User: The target is the type II nicking enzyme V.NmeDIP: MDRLTPEQRKKCMQSNKSKGTKPELALAKAMWALGLRYRKNSGSIFGKPDFSFKKYKVAVFVDGEFWHGKDWEQRKAEIKGNREFWIAKIERNIRRDMEVTGRLKVEGWAVLRFWSNDVVKNTTCCAEKVRQAVRDKQGLSKFQTREK
The starting antibody Fv, numbered sequentially along its heavy (H:) and light (L:) chains, is: VH: QVQLVQSGAEVKKPGSSVKVSCKASGGSYSNVTYGWVRQAPGQGLEWVGSVIPILGLKNYARKFQGRVTITADKSSNIAYMELTSLRFEDTAVYYCARREFLFYVRVGSEDNLGKEVWGQGTTVTVSS VL: QSALTQPPSASGSPGQSVTISCTGTYNDVRGLNSASWYQQHAGKVPKLMIFEVNKRPSGVPDRFSGSKSGNTASLTVSGLQAEDEADYYCSSLQDNFIAYVFGGGTKLTVL

Co-folded model of the target and the binder:
Amino acid sequence: MDRLTPEQRKKCMQSNKSKGTKPELALAKAMWALGLRYRKNSGSIFGKPDFSFKKYKVAVFVDGEFWHGKDWEQRKAEIKGNREFWIAKIERNIRRDMEVTGRLKVEGWAVLRFWSNDVVKNTTCCAEKVRQAVRDKQGLSKFQTREK
Amino acid sequence: QVQLVQSGAEVKKPGSSVKVSCKASGGSYSNVTYGWVRQAPGQGLEWVGSVIPILGLKNYARKFQGRVTITADKSSNIAYMELTSLRFEDTAVYYCARREFLFYVRVGSEDNLGKEVWGQGTTVTVSS
Amino acid sequence: QSALTQPPSASGSPGQSVTISCTGTYNDVRGLNSASWYQQHAGKVPKLMIFEVNKRPSGVPDRFSGSKSGNTASLTVSGLQAEDEADYYCSSLQDNFIAYVFGGGTKLTVL
Repeated sequence: MDRLTPEQRKKCMQSNKSKGTKPELALAKAMWALGLRYRKNSGSIFGKPDFSFKKYKVAVFVDGEFWHGKDWEQRKAEIKGNREFWIAKIERNIRRDMEVTGRLKVEGWAVLRFWSNDVVKNTTCCAEKVRQAVRDKQGLSKFQTREK
Repeated sequence: QVQLVQSGAEVKKPGSSVKVSCKASGGSYSNVTYGWVRQAPGQGLEWVGSVIPILGLKNYARKFQGRVTITADKSSNIAYMELTSLRFEDTAVYYCARREFLFYVRVGSEDNLGKEVWGQGTTVTVSS
Repeated sequence: QSALTQPPSASGSPGQSVTISCTGTYNDVRGLNSASWYQQHAGKVPKLMIFEVNKRPSGVPDRFSGSKSGNTASLTVSGLQAEDEADYYCSSLQDNFIAYVFGGGTKLTVL
């Protein structure tokens, strides 16, 4: 049964309105500083990644830990209030995430998914990983050869 | 370190069924796939089917559709493959494999990309 | 409609490089964007050597490398050693992390 407390409802509504959240803004700035020229929230790409590089087929997602089920085995056991609703909701999100990532990869996309906390704590590293994925698509395998 | 231990060899008659088990020694069932792959004597690897236990998602190779059932018991960490209406050509070693699919980029930690563990195999012999 | 074609055999001398091909049909070109390679010594379980075209799991020597061009994935084994003699299988992920196909296998002989 789906009954949220007033506080849970407020948090849920705030979460739904969190456009340009701190992690996404931080990653966007770091990628821009590295010379990456992404598109934000492209509706033409399956799954609507937070950032995309369509020419190179690189898609980037920044996922909140709760909504996307980080450590789901443990978190599923820890849910007390409104269990059936939350389990169904989060498992549907995990299933959707699998579908989106799998289809994009089959279509030749590099798909990078980051946890929001990783982006906040390691912003530059996350941006560098995106840059490397773009370089790999550009056929820059010479980086691997040069390091030999 | 996850290990997979499979049930013992089986000798079966044509038309019967076999159920092979695959027990994992711990490990998470989030973001993993249990796959079943067989290898007939002197032949190559052949995918039979897979399950994603956390979500109960399954897929079977077309050749086995209607004869195979793959399940997973999350509480015991055991995956099962049952093959019915056995034929002589079903004689093979049946492997289970546990694959972690990398959903999230690993930041600032060890490189565990592509982690995959195989069971020791279960020989199923179909003989009259 | 096995979608992946490999040569049945390949050979090379110690120290040389050998490339094993894995060609999909036109309808399977997308599947090779997730190509994997497995090594199997006689009587042993298969071992994942390459995944996602060109990535190596921990513990796989960097003399094993993968690439893709069009509908052909390739495994290159450089600096051949006697222990590289084995069967090699390509595979591809067809959808949703759950459906696979294997190539027919290539027997690599080290001369």
All structures and binding changes here are computed, not measured in a lab.

Say what H:Y29K does to the interaction with the target.

Model: Nothing notable; the predicted interaction holds. In CDR-H1, H:Y29 rests against the target's E73 and hydrogen-bonds to it through the backbone. Lysine trades that bond for a salt bridge, apparently an even exchange. The starting design remains the reference.

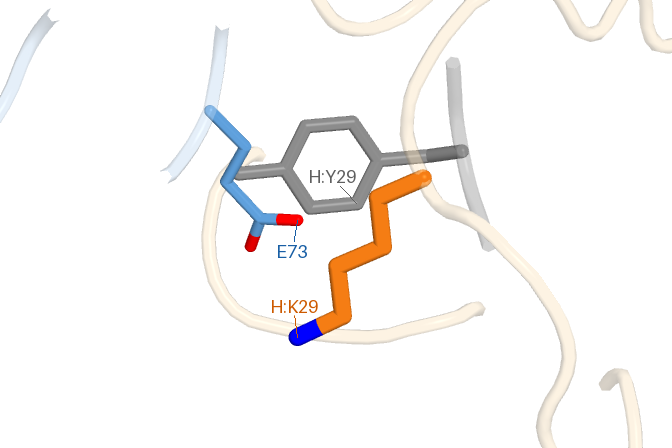
H:Y29K near E73, with the old side chain gray, the new one orange and the target blue. Throughout, dashed lines are the polar contacts of just the one model drawn; the discussion ignores those that don't recur across predictions.

User: Is the H:Y29I+L:R30I mutant predicted to bind more strongly?

Model: No, it appears to bind more weakly, so the reference stays. H:I29 touches E73 without the backbone hydrogen bond, while L:I30, in CDR-L1, keeps the contact with target V106 and adds E107. Elsewhere, H:L55 loses the target's E91 and H:V107 its F114. Either edit could be responsible.

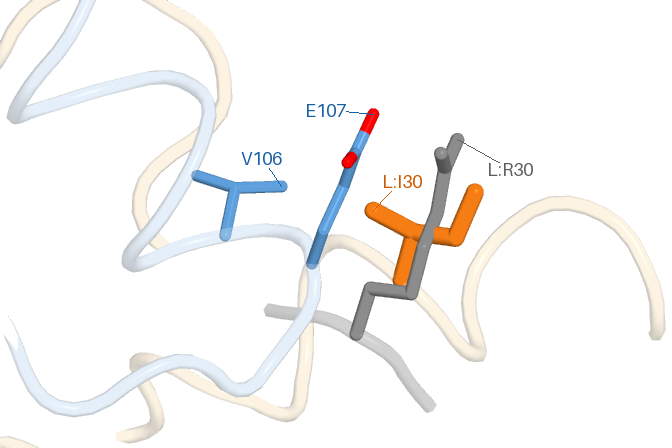
L:R30I beside target V106 and E107.

User: Does L:F97M compromise binding relative to the reference?

Model: No, it is predicted to match it, and the reference stands. In CDR-L3, L:F97 lies along a target helix at M98, T101, G102 and K105. Methionine reaches only T101 and G102, and a few heavy-chain contacts lapse too, suggesting that the ring's wider coverage is dispensable.

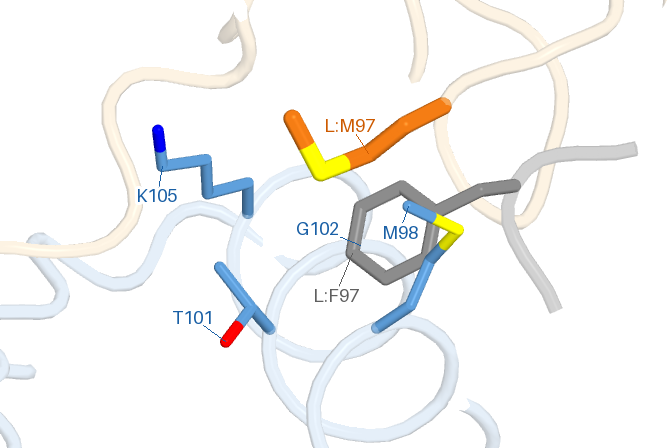
L:F97M with target M98, T101, G102 and K105.

User: Does L:R30L+L:N33D give the target a stronger partner?

Model: No, a far weaker one in the prediction, and it is dropped. In the reference, L:R30 touches target V106, while L:N33 hydrogen-bonds to the V106 backbone and meets G108. The mutant cannot be placed reliably, so its contacts are unknown. Removing a positive charge and adding a negative one near the target's E107 may be unfavorable.

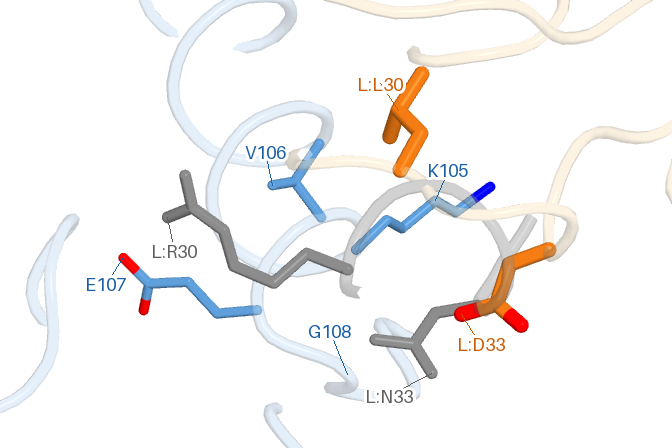
L:R30L+L:N33D with target K105, V106, E107 and G108.

User: Is the H:Y104N mutant worse at binding than the reference?

Model: Yes, it is predicted to be worse, so tyrosine stays. H:Y104, in CDR-H3, hydrogen-bonds to target D63 and lies against D63, R113, F114 and W115, all in strands. Asparagine keeps the bond but packs only against R113 and W115, and H:R106 loses its backbone bond to K129. A small polar group seems unable to replace the ring.

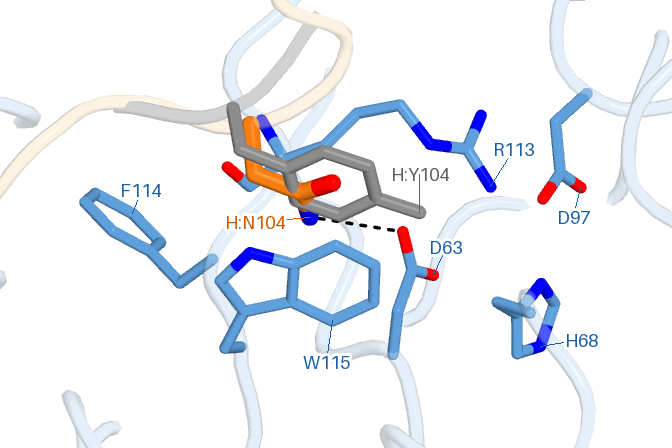
H:Y104N among target D63, H68, D97, R113, F114 and W115.

User: What does H:G27Y+L:N33S do to the interaction?

Model: It loosens the modelled interaction and is not kept. H:G27, in CDR-H1, only grazes target E73; tyrosine finds no lasting contact, and H:Y29 loses its packing against E73. L:S33 merely brushes K105 and V106, perhaps too short for asparagine's hydrogen bond, though the two edits cannot be separated.

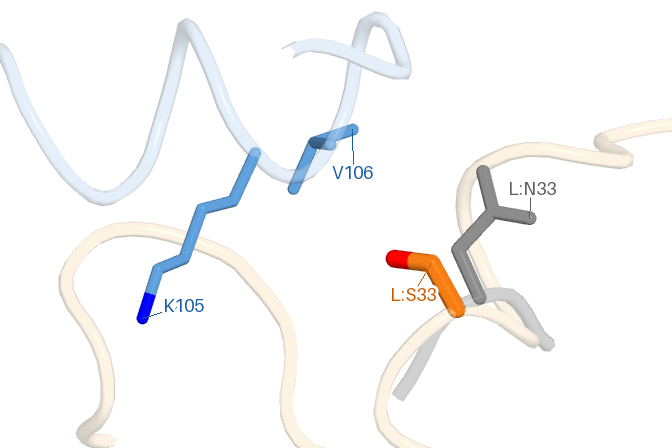
L:N33S near target K105 and V106.

User: Is H:L55R+H:V107T predicted to bind more strongly?

Model: No, it appears to bind more weakly, leaving the reference unchanged. In CDR-H2, H:L55 nestles against target E91, I94, R95 and M98; arginine keeps the last two and adds E99, but loses the backbone bond to R95. In CDR-H3, H:V107 touches F114, D118, N122, C125 and C126, whereas threonine retains only N122 and C125.

The binder shifts, with H:Y29 gaining hydrogen bonds to K76 and E91 and H:I54 leaving W72. Making two nonpolar contact residues polar plausibly costs more than those bonds repay.

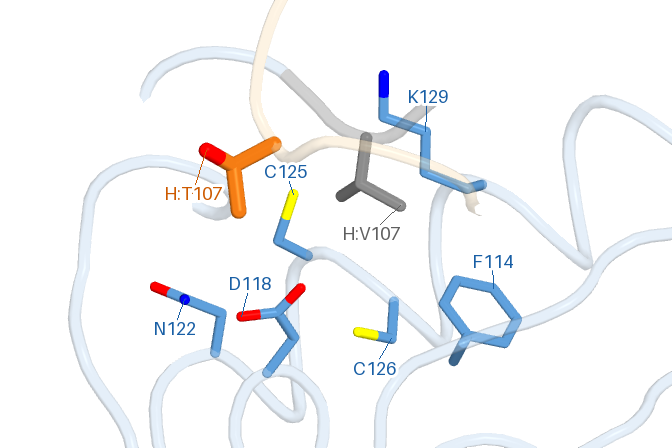
H:V107T with target F114, D118, N122, C125, C126 and K129.

User: Does H:I54M+H:L57M compromise binding?

Model: No, it is a predicted improvement and becomes the reference. Both sit in CDR-H2. H:M54 keeps isoleucine's contact with target W72, and H:M57 extends from R95 to M98, which H:L55 relinquishes. Flexible methionines may fit these helices better, but the contacts change little and neither edit earns credit alone.

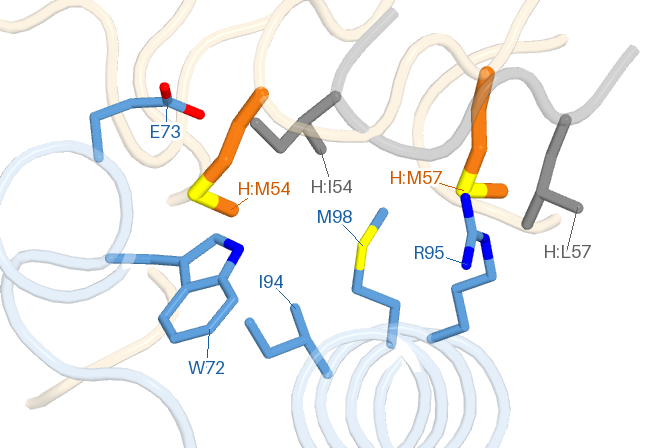
H:I54M+H:L57M with target W72, E73, I94, R95 and M98.

User: Does H:V107P give the target a stronger partner?

Model: Yes, a stronger one by prediction, and it is carried forward. Proline touches target D118, N122, C125 and C126, just as valine does in the methionine-bearing reference, and neighboring H:G108 gains a backbone hydrogen bond to target R9. Proline restricts the backbone, so it may hold CDR-H3 in a suitable shape.

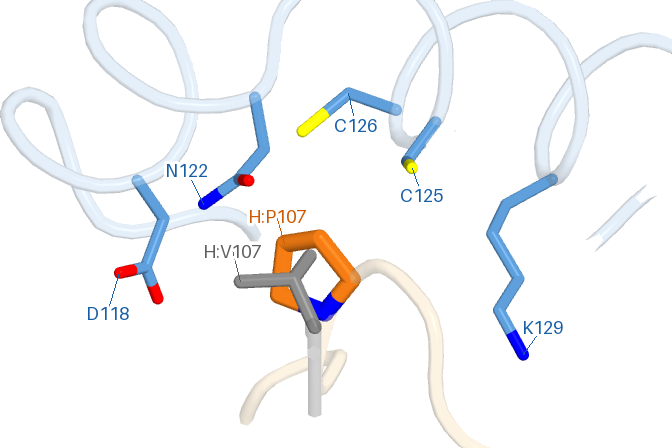
H:V107P with target D118, N122, C125, C126 and K129.

User: Is the L:D95E mutant worse at binding?

Model: No, it is computed to be equivalent, so aspartate stays. L:D95, in CDR-L3, only skims target V106, and glutamate makes no persistent contact. The bond from H:G108 to R9 also disappears, which suggests that it contributes little.

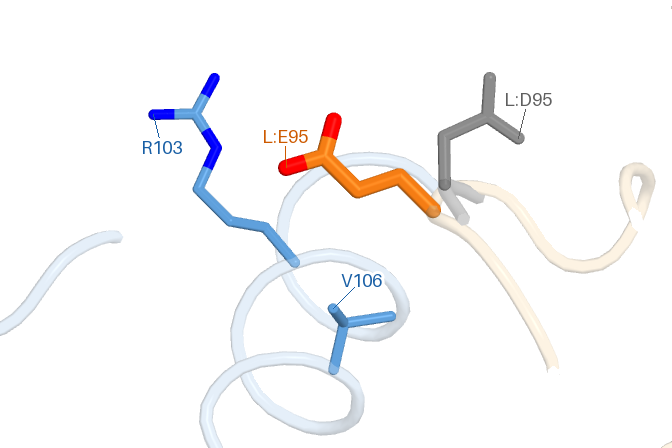
L:D95E near target R103 and V106.

User: Say what H:F103I+L:N33D does to the interaction.

Model: It loosens the predicted interaction and is set aside. In CDR-H3, H:F103 covers target D97, M98, T101 and R113; isoleucine keeps only M98 and R113. L:D33 hydrogen-bonds to the backbone of G108 instead of V106. H:Y104 gains a bond to D97, and H:L55 replaces H:I52 against M98. The lost packing or the new charge could each explain the decline.

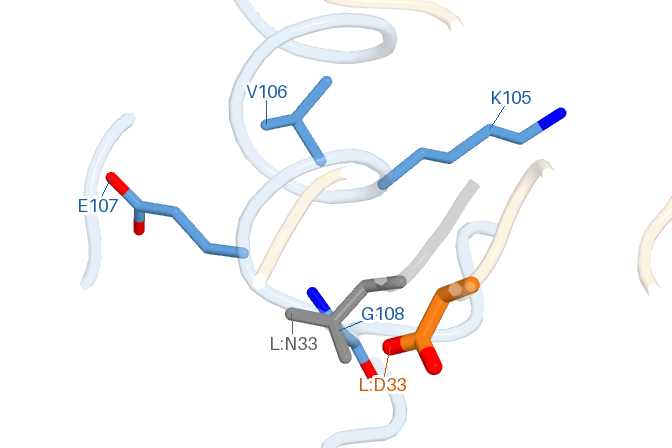
L:N33D with target K105, V106, E107 and G108.

User: Is H:S109G predicted to bind more strongly?

Model: No, it appears comparable, and the reference stands. This CDR-H3 position hydrogen-bonds to target K129 through its backbone, which glycine does equally well. H:Y29 loses its packing against E73 at no evident cost.

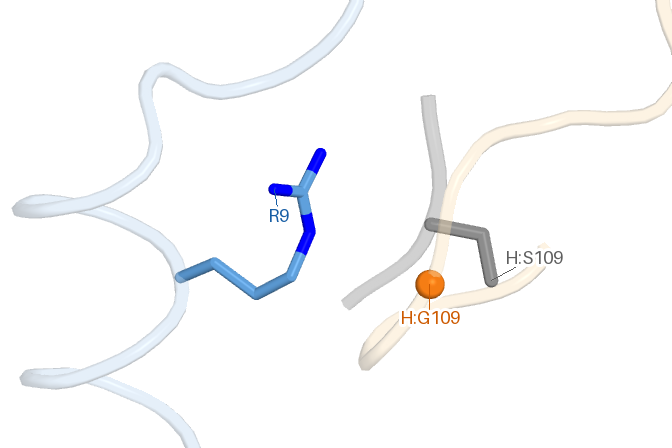
H:S109G with target R9.

User: Does H:F103L+L:S34L compromise binding?

Model: No, it improves predicted binding and becomes the reference. H:L103 gives up target D97 but holds M98, R113 and T101, the last of which isoleucine missed. In CDR-L1, L:S34 hardly reaches V106, whereas leucine settles against K105 and V106. H:Y29 again slips off E73. The added nonpolar contact may drive the gain, though neither edit is tested alone.

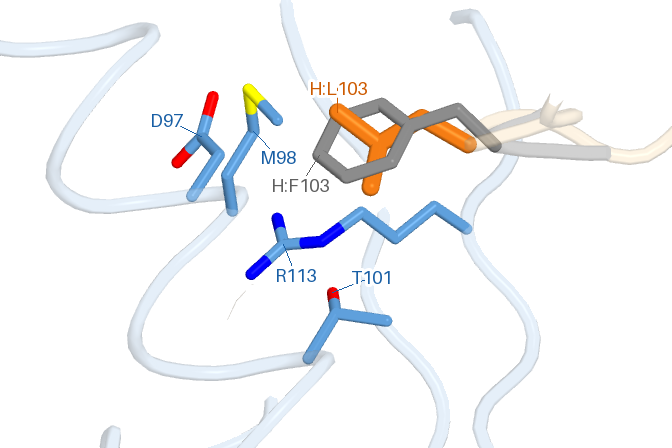
H:F103L with target D97, M98, T101 and R113.

User: Does H:Y104M give the target a stronger partner?

Model: No, a much weaker one as modelled, so it is not kept. Methionine still touches target D63, R113, F114 and W115, but loses tyrosine's hydrogen bonds to D63 and D97. H:S109 also loses its bond to K129. Taken with H:Y104N, this suggests the site needs both broad packing and a hydrogen-bond donor.

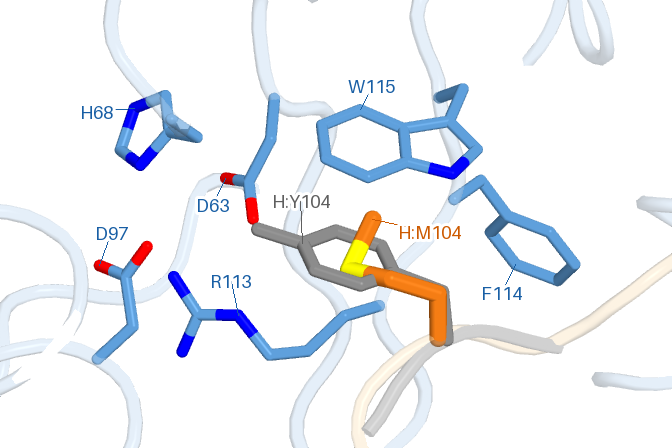
H:Y104M among target D63, H68, D97, R113, F114 and W115.

User: Which design is best overall, and what does this target want?

Model: The best carries H:I54M+H:L57M+H:F103L+H:V107P+L:S34L and is predicted to bind far better than the start, with a confidently modelled interface: VH: QVQLVQSGAEVKKPGSSVKVSCKASGGSYSNVTYGWVRQAPGQGLEWVGSVIPMLGMKNYARKFQGRVTITADKSSNIAYMELTSLRFEDTAVYYCARREFLLYVRPGSEDNLGKEVWGQGTTVTVSS VL: QSALTQPPSASGSPGQSVTISCTGTYNDVRGLNLASWYQQHAGKVPKLMIFEVNKRPSGVPDRFSGSKSGNTASLTVSGLQAEDEADYYCSSLQDNFIAYVFGGGTKLTVL

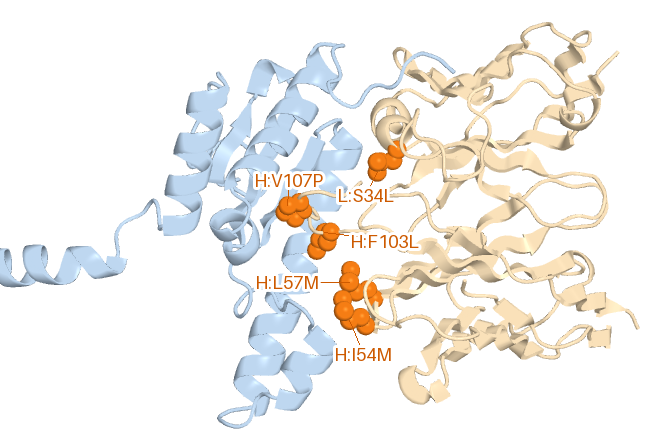
The final complex, with the target pale blue, the binder pale orange and changed side chains as orange spheres.

The predictions favor a CDR-H3 anchored by H:Y104, its ring against the target's R113–W115 strand and its hydroxyl reaching D63 and D97. Beside it, H:V105 pairs backbones with R113, and proline at H:107 suits the patch around C125.

They favor nonpolar side chains along the target helix from E91 to V106: leucine at H:55, H:103 and L:34, and methionine at H:57, introduced together with H:M54. Polar support comes from L:N33 at the V106 backbone and from salt bridges linking L:E52 to K105 and H:D111 to K129.

Lysine at H:29, methionine at L:97, glutamate at L:95 and glycine at H:109 make little predicted difference. The predictions disfavor giving up either the ring or the hydrogen bonding of H:Y104. On evidence from paired edits only, they also disfavor replacing L:R30 or L:N33, or putting polar side chains at H:55 and H:107.